Engineer: The target is a YqcC-like domain-containing protein from Gammaproteobacteria.

Target sequence: MIIQLLDELSDTLKVHQLWSNTPPNTAAFASTAPFCYDTMRFEQWLQFVFIIKMKQLIAANQPLPKGANITPMAEQMLGDYPKVIDVIKKIDKALN

Starting minibinder: NKKFDELFEKAVKNPSKKGLHGYKALKFQVQLVELDPDLTEEEKAEKMKKLFDRLAEMIEEDKKNQ

Here is the predicted structure of the unmutated complex.
């Protein structure tokens, strides 16, 4: 269920040219700011942090984080992409 | 981390809207760190200390804006 939503997010980011072939530099991942907003773009956080880590947890049969609230940042940073925001809303709902 | 959770609970009692979203985002990030299979316990402790300090900063900034 959540894996299908993660794949939908990936596909939707790709359709909107928000998917990148180049990861942020390694130091960007040490950020403690919410969503790493000081070191990477929000769509980079989605691609290289959120989707990757969620899929790792699923593959390892680990508990998933609860109380996700990604929608407000998506509305702020990706306001021009309502289809991306809609998928993120589904993900937030599934993780609560 | 018990100390993070205690400070988080204080923060969400009377937050601004912007502050609440930030607090929840840090809580989620804490969970990602705690659950991360690629981090050693030392790396987790280091990241948790920084996340705790960040939460404290955000609470002080939220107070100034209220």
């Amino acid at each position: 269920m959540i894996i299908q939503l993660l794949d939908e997010l990936s596909d939707t980011l790709k359709v909107h040219q928000l998917w990148s072939n180049t990861p942020p530099n390694t130091a960007a991942f040490a950020s403690t700011a919410p969503f790493c907003y000081d070191t990477m773009r929000f769509e980079q956080w989605l691609q290289f942090v959120f989707i990757i880590k969620m899929k790792q947890l699923i593959a390892a049969n680990q508990p998933l984080p609860k109380g996700a609230n990604i929608t407000p940042m998506a509305e702020q940073m990706l306001g021009d992409y309502p289809k991306v925001i809609d998928v993120i809303k589904k993900i937030d709902k599934a993780l609560n | 981390n018990k100390k993070f959770d205690e400070l988080f609970e204080k923060a969400v009692k009377n937050p601004s809207k912007k502050g609440l979203h930030g607090y929840k985002a840090l809580k989620f990030q804490v969970q990602l760190v705690e659950l991360d299979p690629d981090l050693t316990e030392e790396e987790k402790a280091e990241k948790m200390k920084k996340l705790f300090d960040r939460l404290a900063e955000m609470i002080e900034e939220d107070k100034k804006n209220q």

Analyst: Every structure here is modeled, and every binding effect is predicted rather than measured.

Engineer: Is binding enhanced by the binder substitution Phe28Asp?

Analyst: No, predicted binding is greatly diminished. Phe28, on helix 2, rests against target Trp45, Phe50, Pro65 and Ala68, while aspartate yields no reliable bound arrangement. A charge probably suits this hydrophobic patch poorly. The starting design remains the template, our best so far.

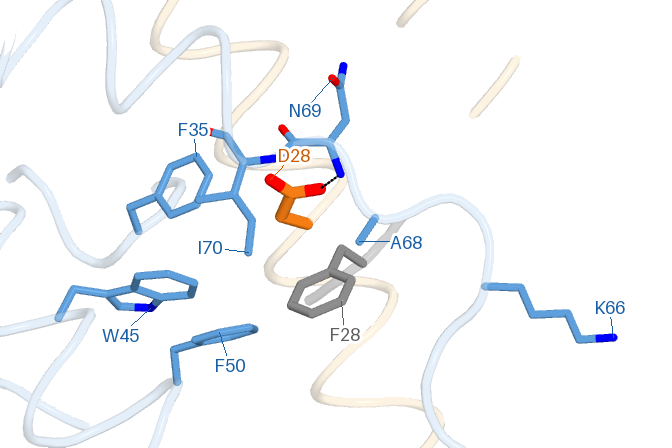
Phe28Asp near target Trp45, Phe50 and Ala68, with the old side chain gray, the new one orange and target residues blue. Dashes in these pictures mark polar contacts in a single prediction; only those that persist from model to model count as bonds in the text.

Engineer: Choose one label for Pro37Leu: beneficial, detrimental or neutral.

Analyst: Strongly beneficial in the prediction, so it enters the template. The loop proline has no lasting target contact, whereas leucine lies against target Gln56 and Leu57. That added nonpolar packing apparently outweighs binder Leu32 losing its hold on target Pro65.

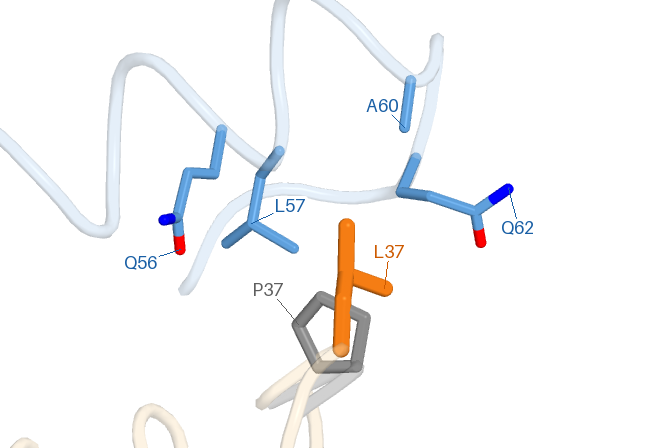
Pro37Leu beside target Gln56 and Leu57.

Engineer: Imagine the template with Lys24Tyr, Asp38Gln and Lys47Trp. How would its affinity compare?

Analyst: Much lower predicted affinity. Trp47, on helix 3, meets target Ala30, Ser31 and Thr32, where lysine only skims the surface. But position 24 loosens against target Asn69, position 38 stops brushing target Gln56, and binder Leu37 leaves target Leu57. The blame cannot be divided among these substitutions, and none is kept.

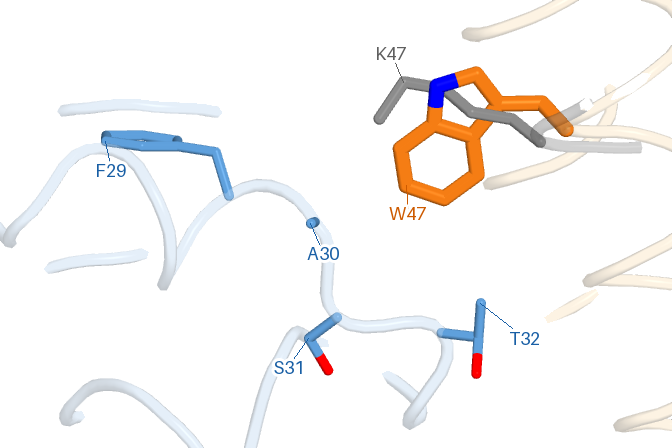
Lys47Trp beside target Ala30, Ser31 and Thr32.

Engineer: Rate Lys24Arg, Leu26Phe and Asp36Gly together.

Analyst: Very harmful, most likely, with no dependable complex modeled. In the template, Lys24 meets target Asn69, Leu26 grazes target Thr32, and loop residue Asp36 forms a salt bridge with target Lys53. Glycine cannot supply that charge, which may contribute.

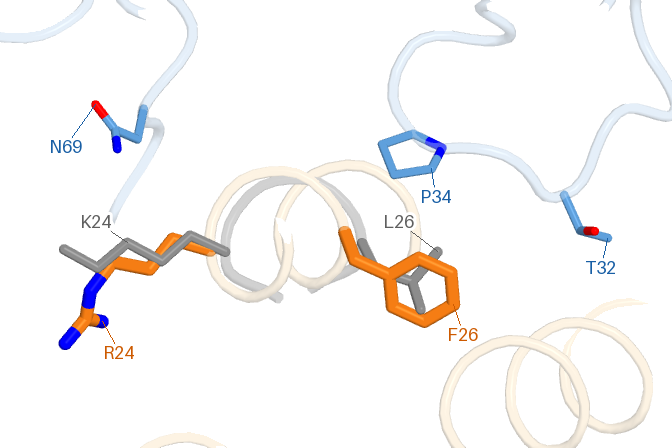
Lys24Arg and Leu26Phe near target Thr32, Pro34 and Asn69.

Engineer: Is Leu32Tyr with Asp36Thr and Arg54Asp better than the template, worse or the same?

Analyst: Far worse in the prediction, and the binder's placement becomes uncertain. The round removes Asp36's salt bridge and the helix 3 arginine that hydrogen-bonds to target Thr32. Tyrosine might also crowd target Trp45 and Val49, which binder Leu32 only brushes.

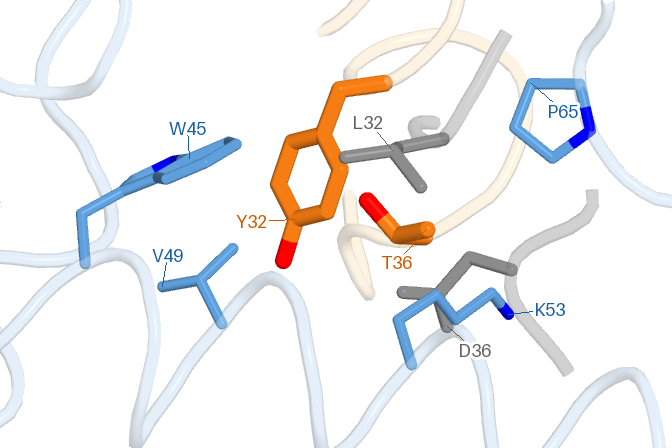
Leu32Tyr and Asp36Thr near target Trp45, Val49 and Lys53.

Engineer: Do Leu26His, Phe28Val and Gln29Trp enhance binding?

Analyst: No, modeled binding falls sharply, and no convincing complex emerges. Valine is probably too short to replace Phe28 against target Phe50, Pro65, Ala68 and Leu95. Tryptophan may also disrupt Gln29's hydrogen bond to the target Ser31 backbone, though these effects are inseparable from the histidine's.

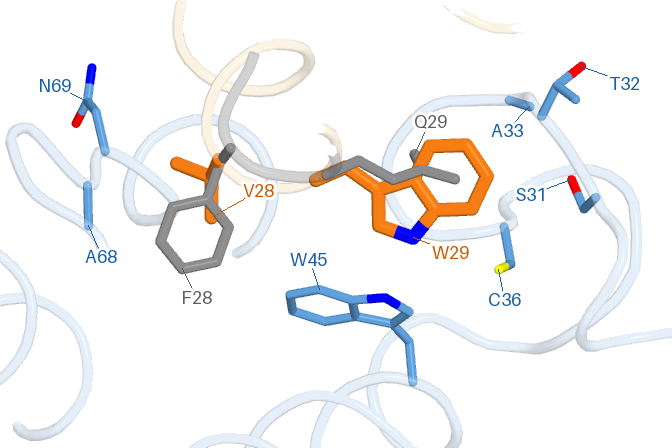
Gln29Trp and Phe28Val near target Ser31, Trp45 and Ala68.

Engineer: Which label fits His21Leu, Leu37Tyr and Leu51Ser?

Analyst: Strongly detrimental, as predicted. Tyr37 adds a hydrogen bond to the target Gln56 backbone and reaches target Ala60. However, Leu21 keeps target Pro72 while losing histidine's hydrogen bond to target Asn69, and Ser51 gives up the packing on target Thr32. Those losses may outweigh the gains.

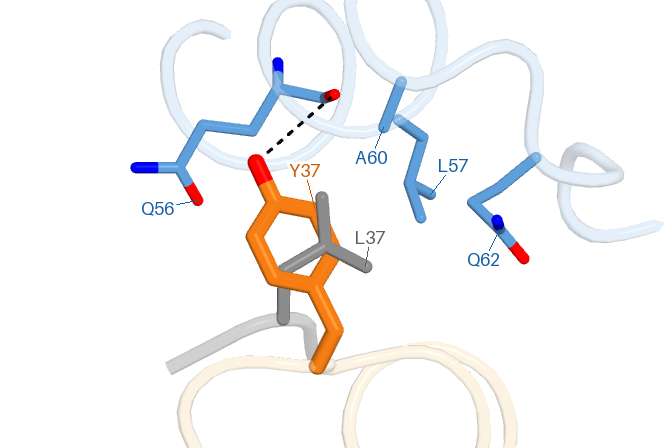
Leu37Tyr beside target Gln56, Leu57 and Ala60.

Engineer: Suppose only Val30Ile differs from the template. How does affinity compare?

Analyst: Computed affinity is much lower, so valine stays. Neither side chain at this helix 2 position steadily touches the target. Binder Arg54 loses packing on target Ala33, while binder Asp36 and Asp38 gain contacts with target Lys53. These shifts do not explain so large a drop.

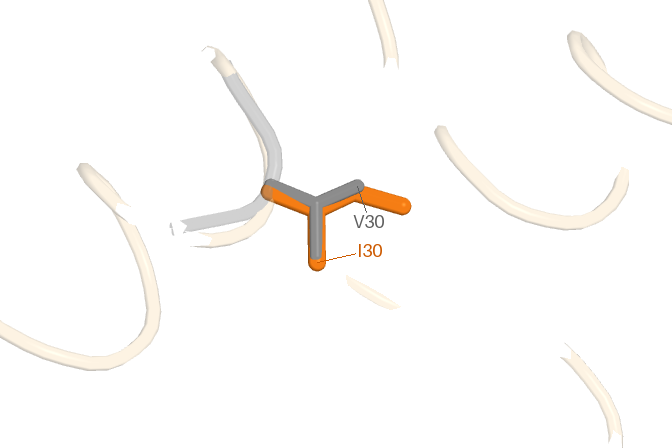
Val30Ile, with no target residue close enough to draw.

Engineer: How do you rate Glu9Asn, His21Asn and Leu51Tyr?

Analyst: Beneficial, the predictions suggest, and all three join the template. Asn21 preserves histidine's contacts with target Asn69 and Pro72, Tyr51 covers target Thr32 as leucine does, and position 9, on helix 1, stays outside the interface. Elsewhere, binder Gln29 gains hydrogen bonds to the backbone of target Ala33 and Phe35, and binder Leu35 reaches target Pro63. The helix may sit better, but no single substitution earns the credit.

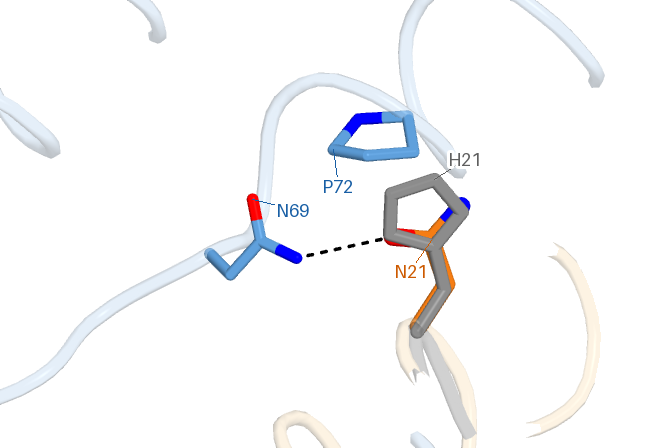
His21Asn beside target Asn69 and Pro72.

Engineer: Is Leu37Asp better, worse or the same?

Analyst: Far worse for predicted binding. Aspartate trades leucine's packing against target Leu57 for a hydrogen bond to target Gln62. That polar contact seems a poor replacement for covering a hydrophobic side chain.

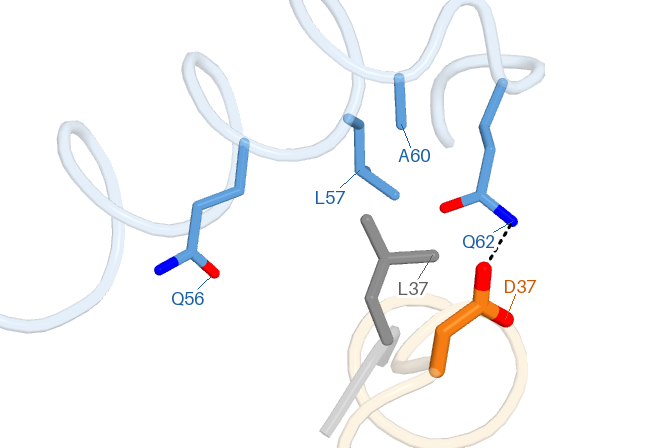
Leu37Asp near target Leu57 and Gln62.

Engineer: Does Val30Ile enhance binding on the current template?

Analyst: No, predicted binding is essentially unaltered, and valine is retained. Position 30 again makes no stable target contact, though binder Leu35 slips off target Pro63. The earlier penalty may depend on the surrounding sequence.

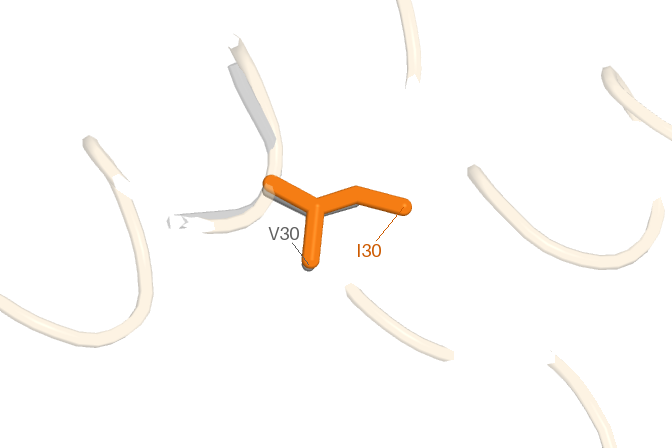
Val30Ile, with no target residue within drawing range.

Engineer: Choose a label for Asn21Tyr, Leu37Tyr and Arg54Leu.

Analyst: Strongly detrimental in the model. Tyr21 adds packing against target Phe35 and bonds to the target Asn69 backbone. Tyr37 exchanges target Leu57 for Gln56 and Ala60, while Leu54 scarcely reaches target Thr32, which arginine covers. Binder Gln29 also loses its bond to target Ala33. The new contacts apparently fail to repay those lost.

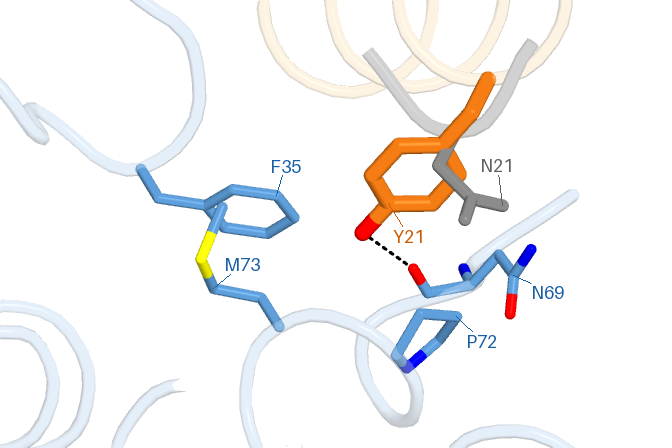
Asn21Tyr near target Phe35, Asn69 and Pro72.

Engineer: Imagine Ala25Leu, Leu32Tyr and Leu37Tyr together. What happens to affinity?

Analyst: It is expected to be much lower, with no trustworthy bound structure. Binder Ala25 nestles against target Pro34 and Phe35, Leu32 grazes target Trp45 and Val49, and Leu37 meets target Leu57. Enlarging all three may keep helix 2 from settling in.

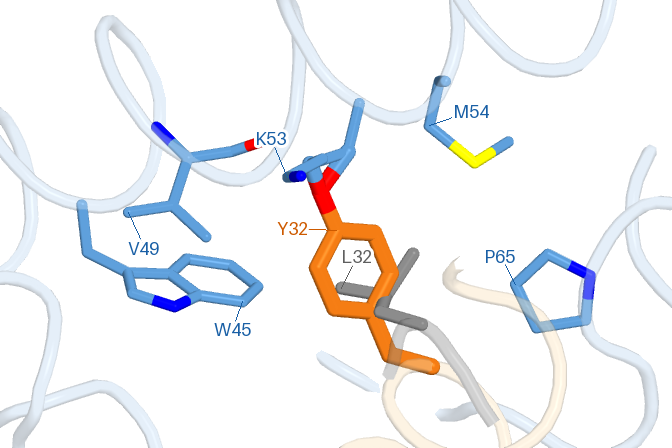
Leu32Tyr near target Trp45, Val49 and Met54.

Engineer: Rate Leu32Thr, Leu35Gly and Lys50Asn.

Analyst: Most likely very harmful, by the predictions. Thr32 gains packing against target Lys53 and Leu57, and position 50 still only skims target Thr32. Glycine, however, surrenders Leu35's packing on target Leu57, Pro63, Leu64 and Pro65, and may destabilize helix 2. Binder Phe28 also loses target Ala68 and Leu95.

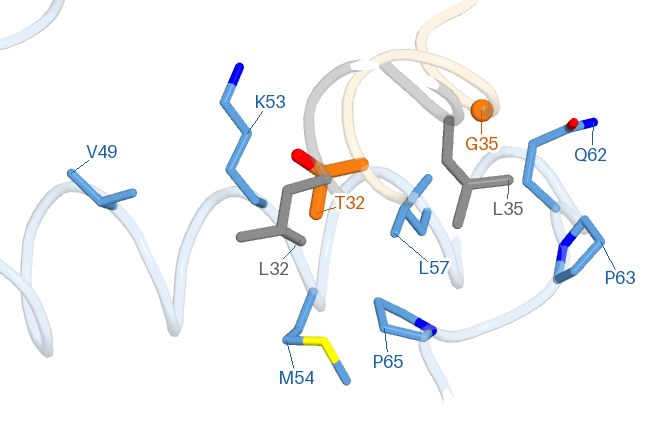
Leu35Gly and Leu32Thr near target Lys53, Leu57 and Pro65.

Engineer: Is Leu35Ile alone better, worse or the same?

Analyst: Far worse in modeled binding. Isoleucine keeps target Leu57 and Pro65 but misses Pro63 and Leu64, and binder Phe28 loses target Leu95. Since the two side chains are equal in size, branching closer to the backbone probably spoils the fit.

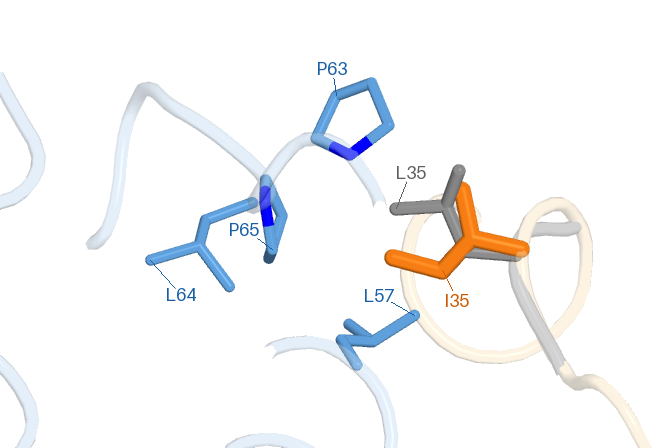
Leu35Ile beside target Leu57, Pro63, Leu64 and Pro65.

Engineer: Is binding enhanced by Gly19Leu?

Analyst: Yes, predicted binding is enhanced, and the template takes Leu19. Neither residue holds a target contact, but binder Leu26 now rests on target Pro34. Leucine favors helices more than glycine does, so it may help indirectly by steadying helix 2.

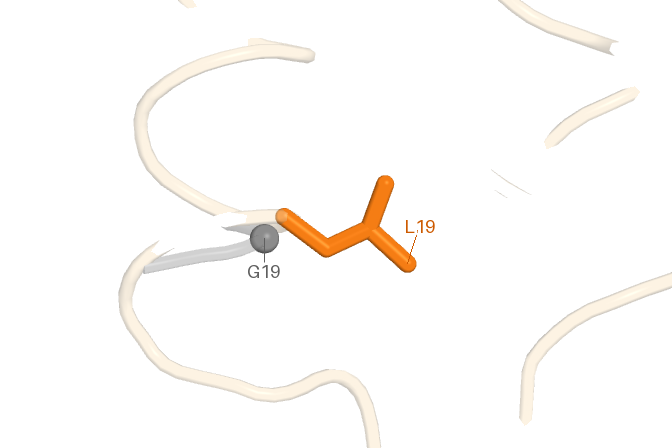
Gly19Leu, with no target residue near enough to show.

Engineer: Is Tyr51Phe beneficial, detrimental or neutral?

Analyst: Detrimental in the prediction, so tyrosine stays. Both rings lie against target Thr32 from helix 3. The hydroxyl appears useful, but the contacts do not show why.

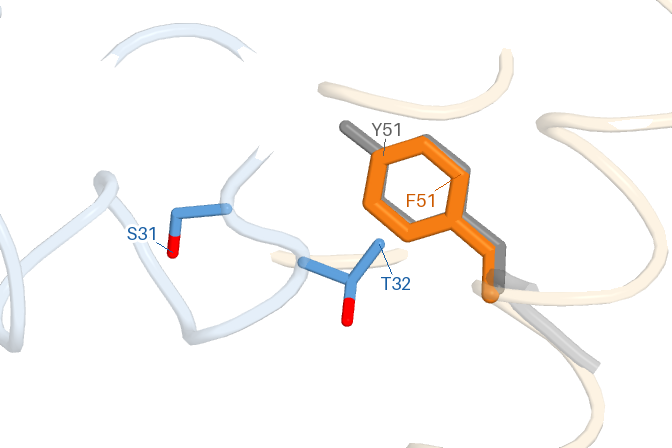
Tyr51Phe beside target Ser31 and Thr32.

Engineer: Which design is best overall?

Analyst: The template carrying Glu9Asn, Gly19Leu, His21Asn, Pro37Leu and Leu51Tyr. It is predicted to bind far better than the start, with a confidently modeled interface.

Its sequence: NKKFDELFNKAVKNPSKKLLNGYKALKFQVQLVELDLDLTEEEKAEKMKKYFDRLAEMIEEDKKNQ

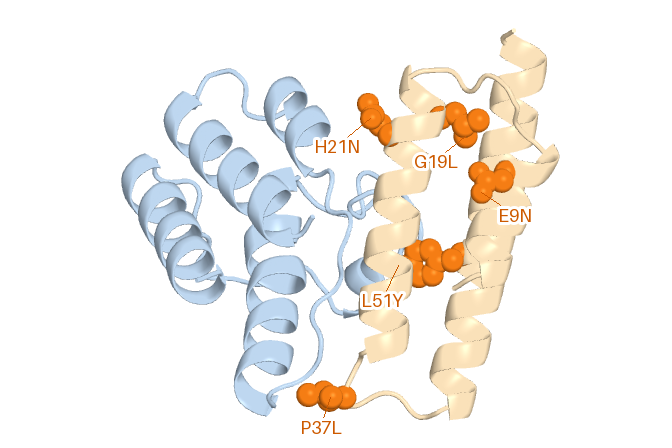
The final complex, with the target pale blue, the binder pale orange and side chains that differ from the start as orange spheres.

Engineer: What does this target want from a binder?

Analyst: The predictions favor a closely fitted hydrophobic face on helix 2 and the following loop: aromatic Phe28 against target Phe50 and Pro65, leucines at 35 and 37 against target Leu57, and probably small Ala25 against target Pro34 and Phe35. They also favor Tyr51 over phenylalanine at target Thr32, and helix-forming Leu19 over glycine.

Around that core, the favored design pairs binder Asn21 with target Asn69, Gln29 with the target backbone, Asp36 with target Lys53, and Arg54 with target Thr32 and Ala33, although no round isolates those polar residues.

The predictions argue against aspartate at binder positions 28 or 37 and isoleucine at 35. Less certainly, because the evidence comes from combined substitutions, they discourage tyrosine at 32 or 37 and giving up the charge at 36.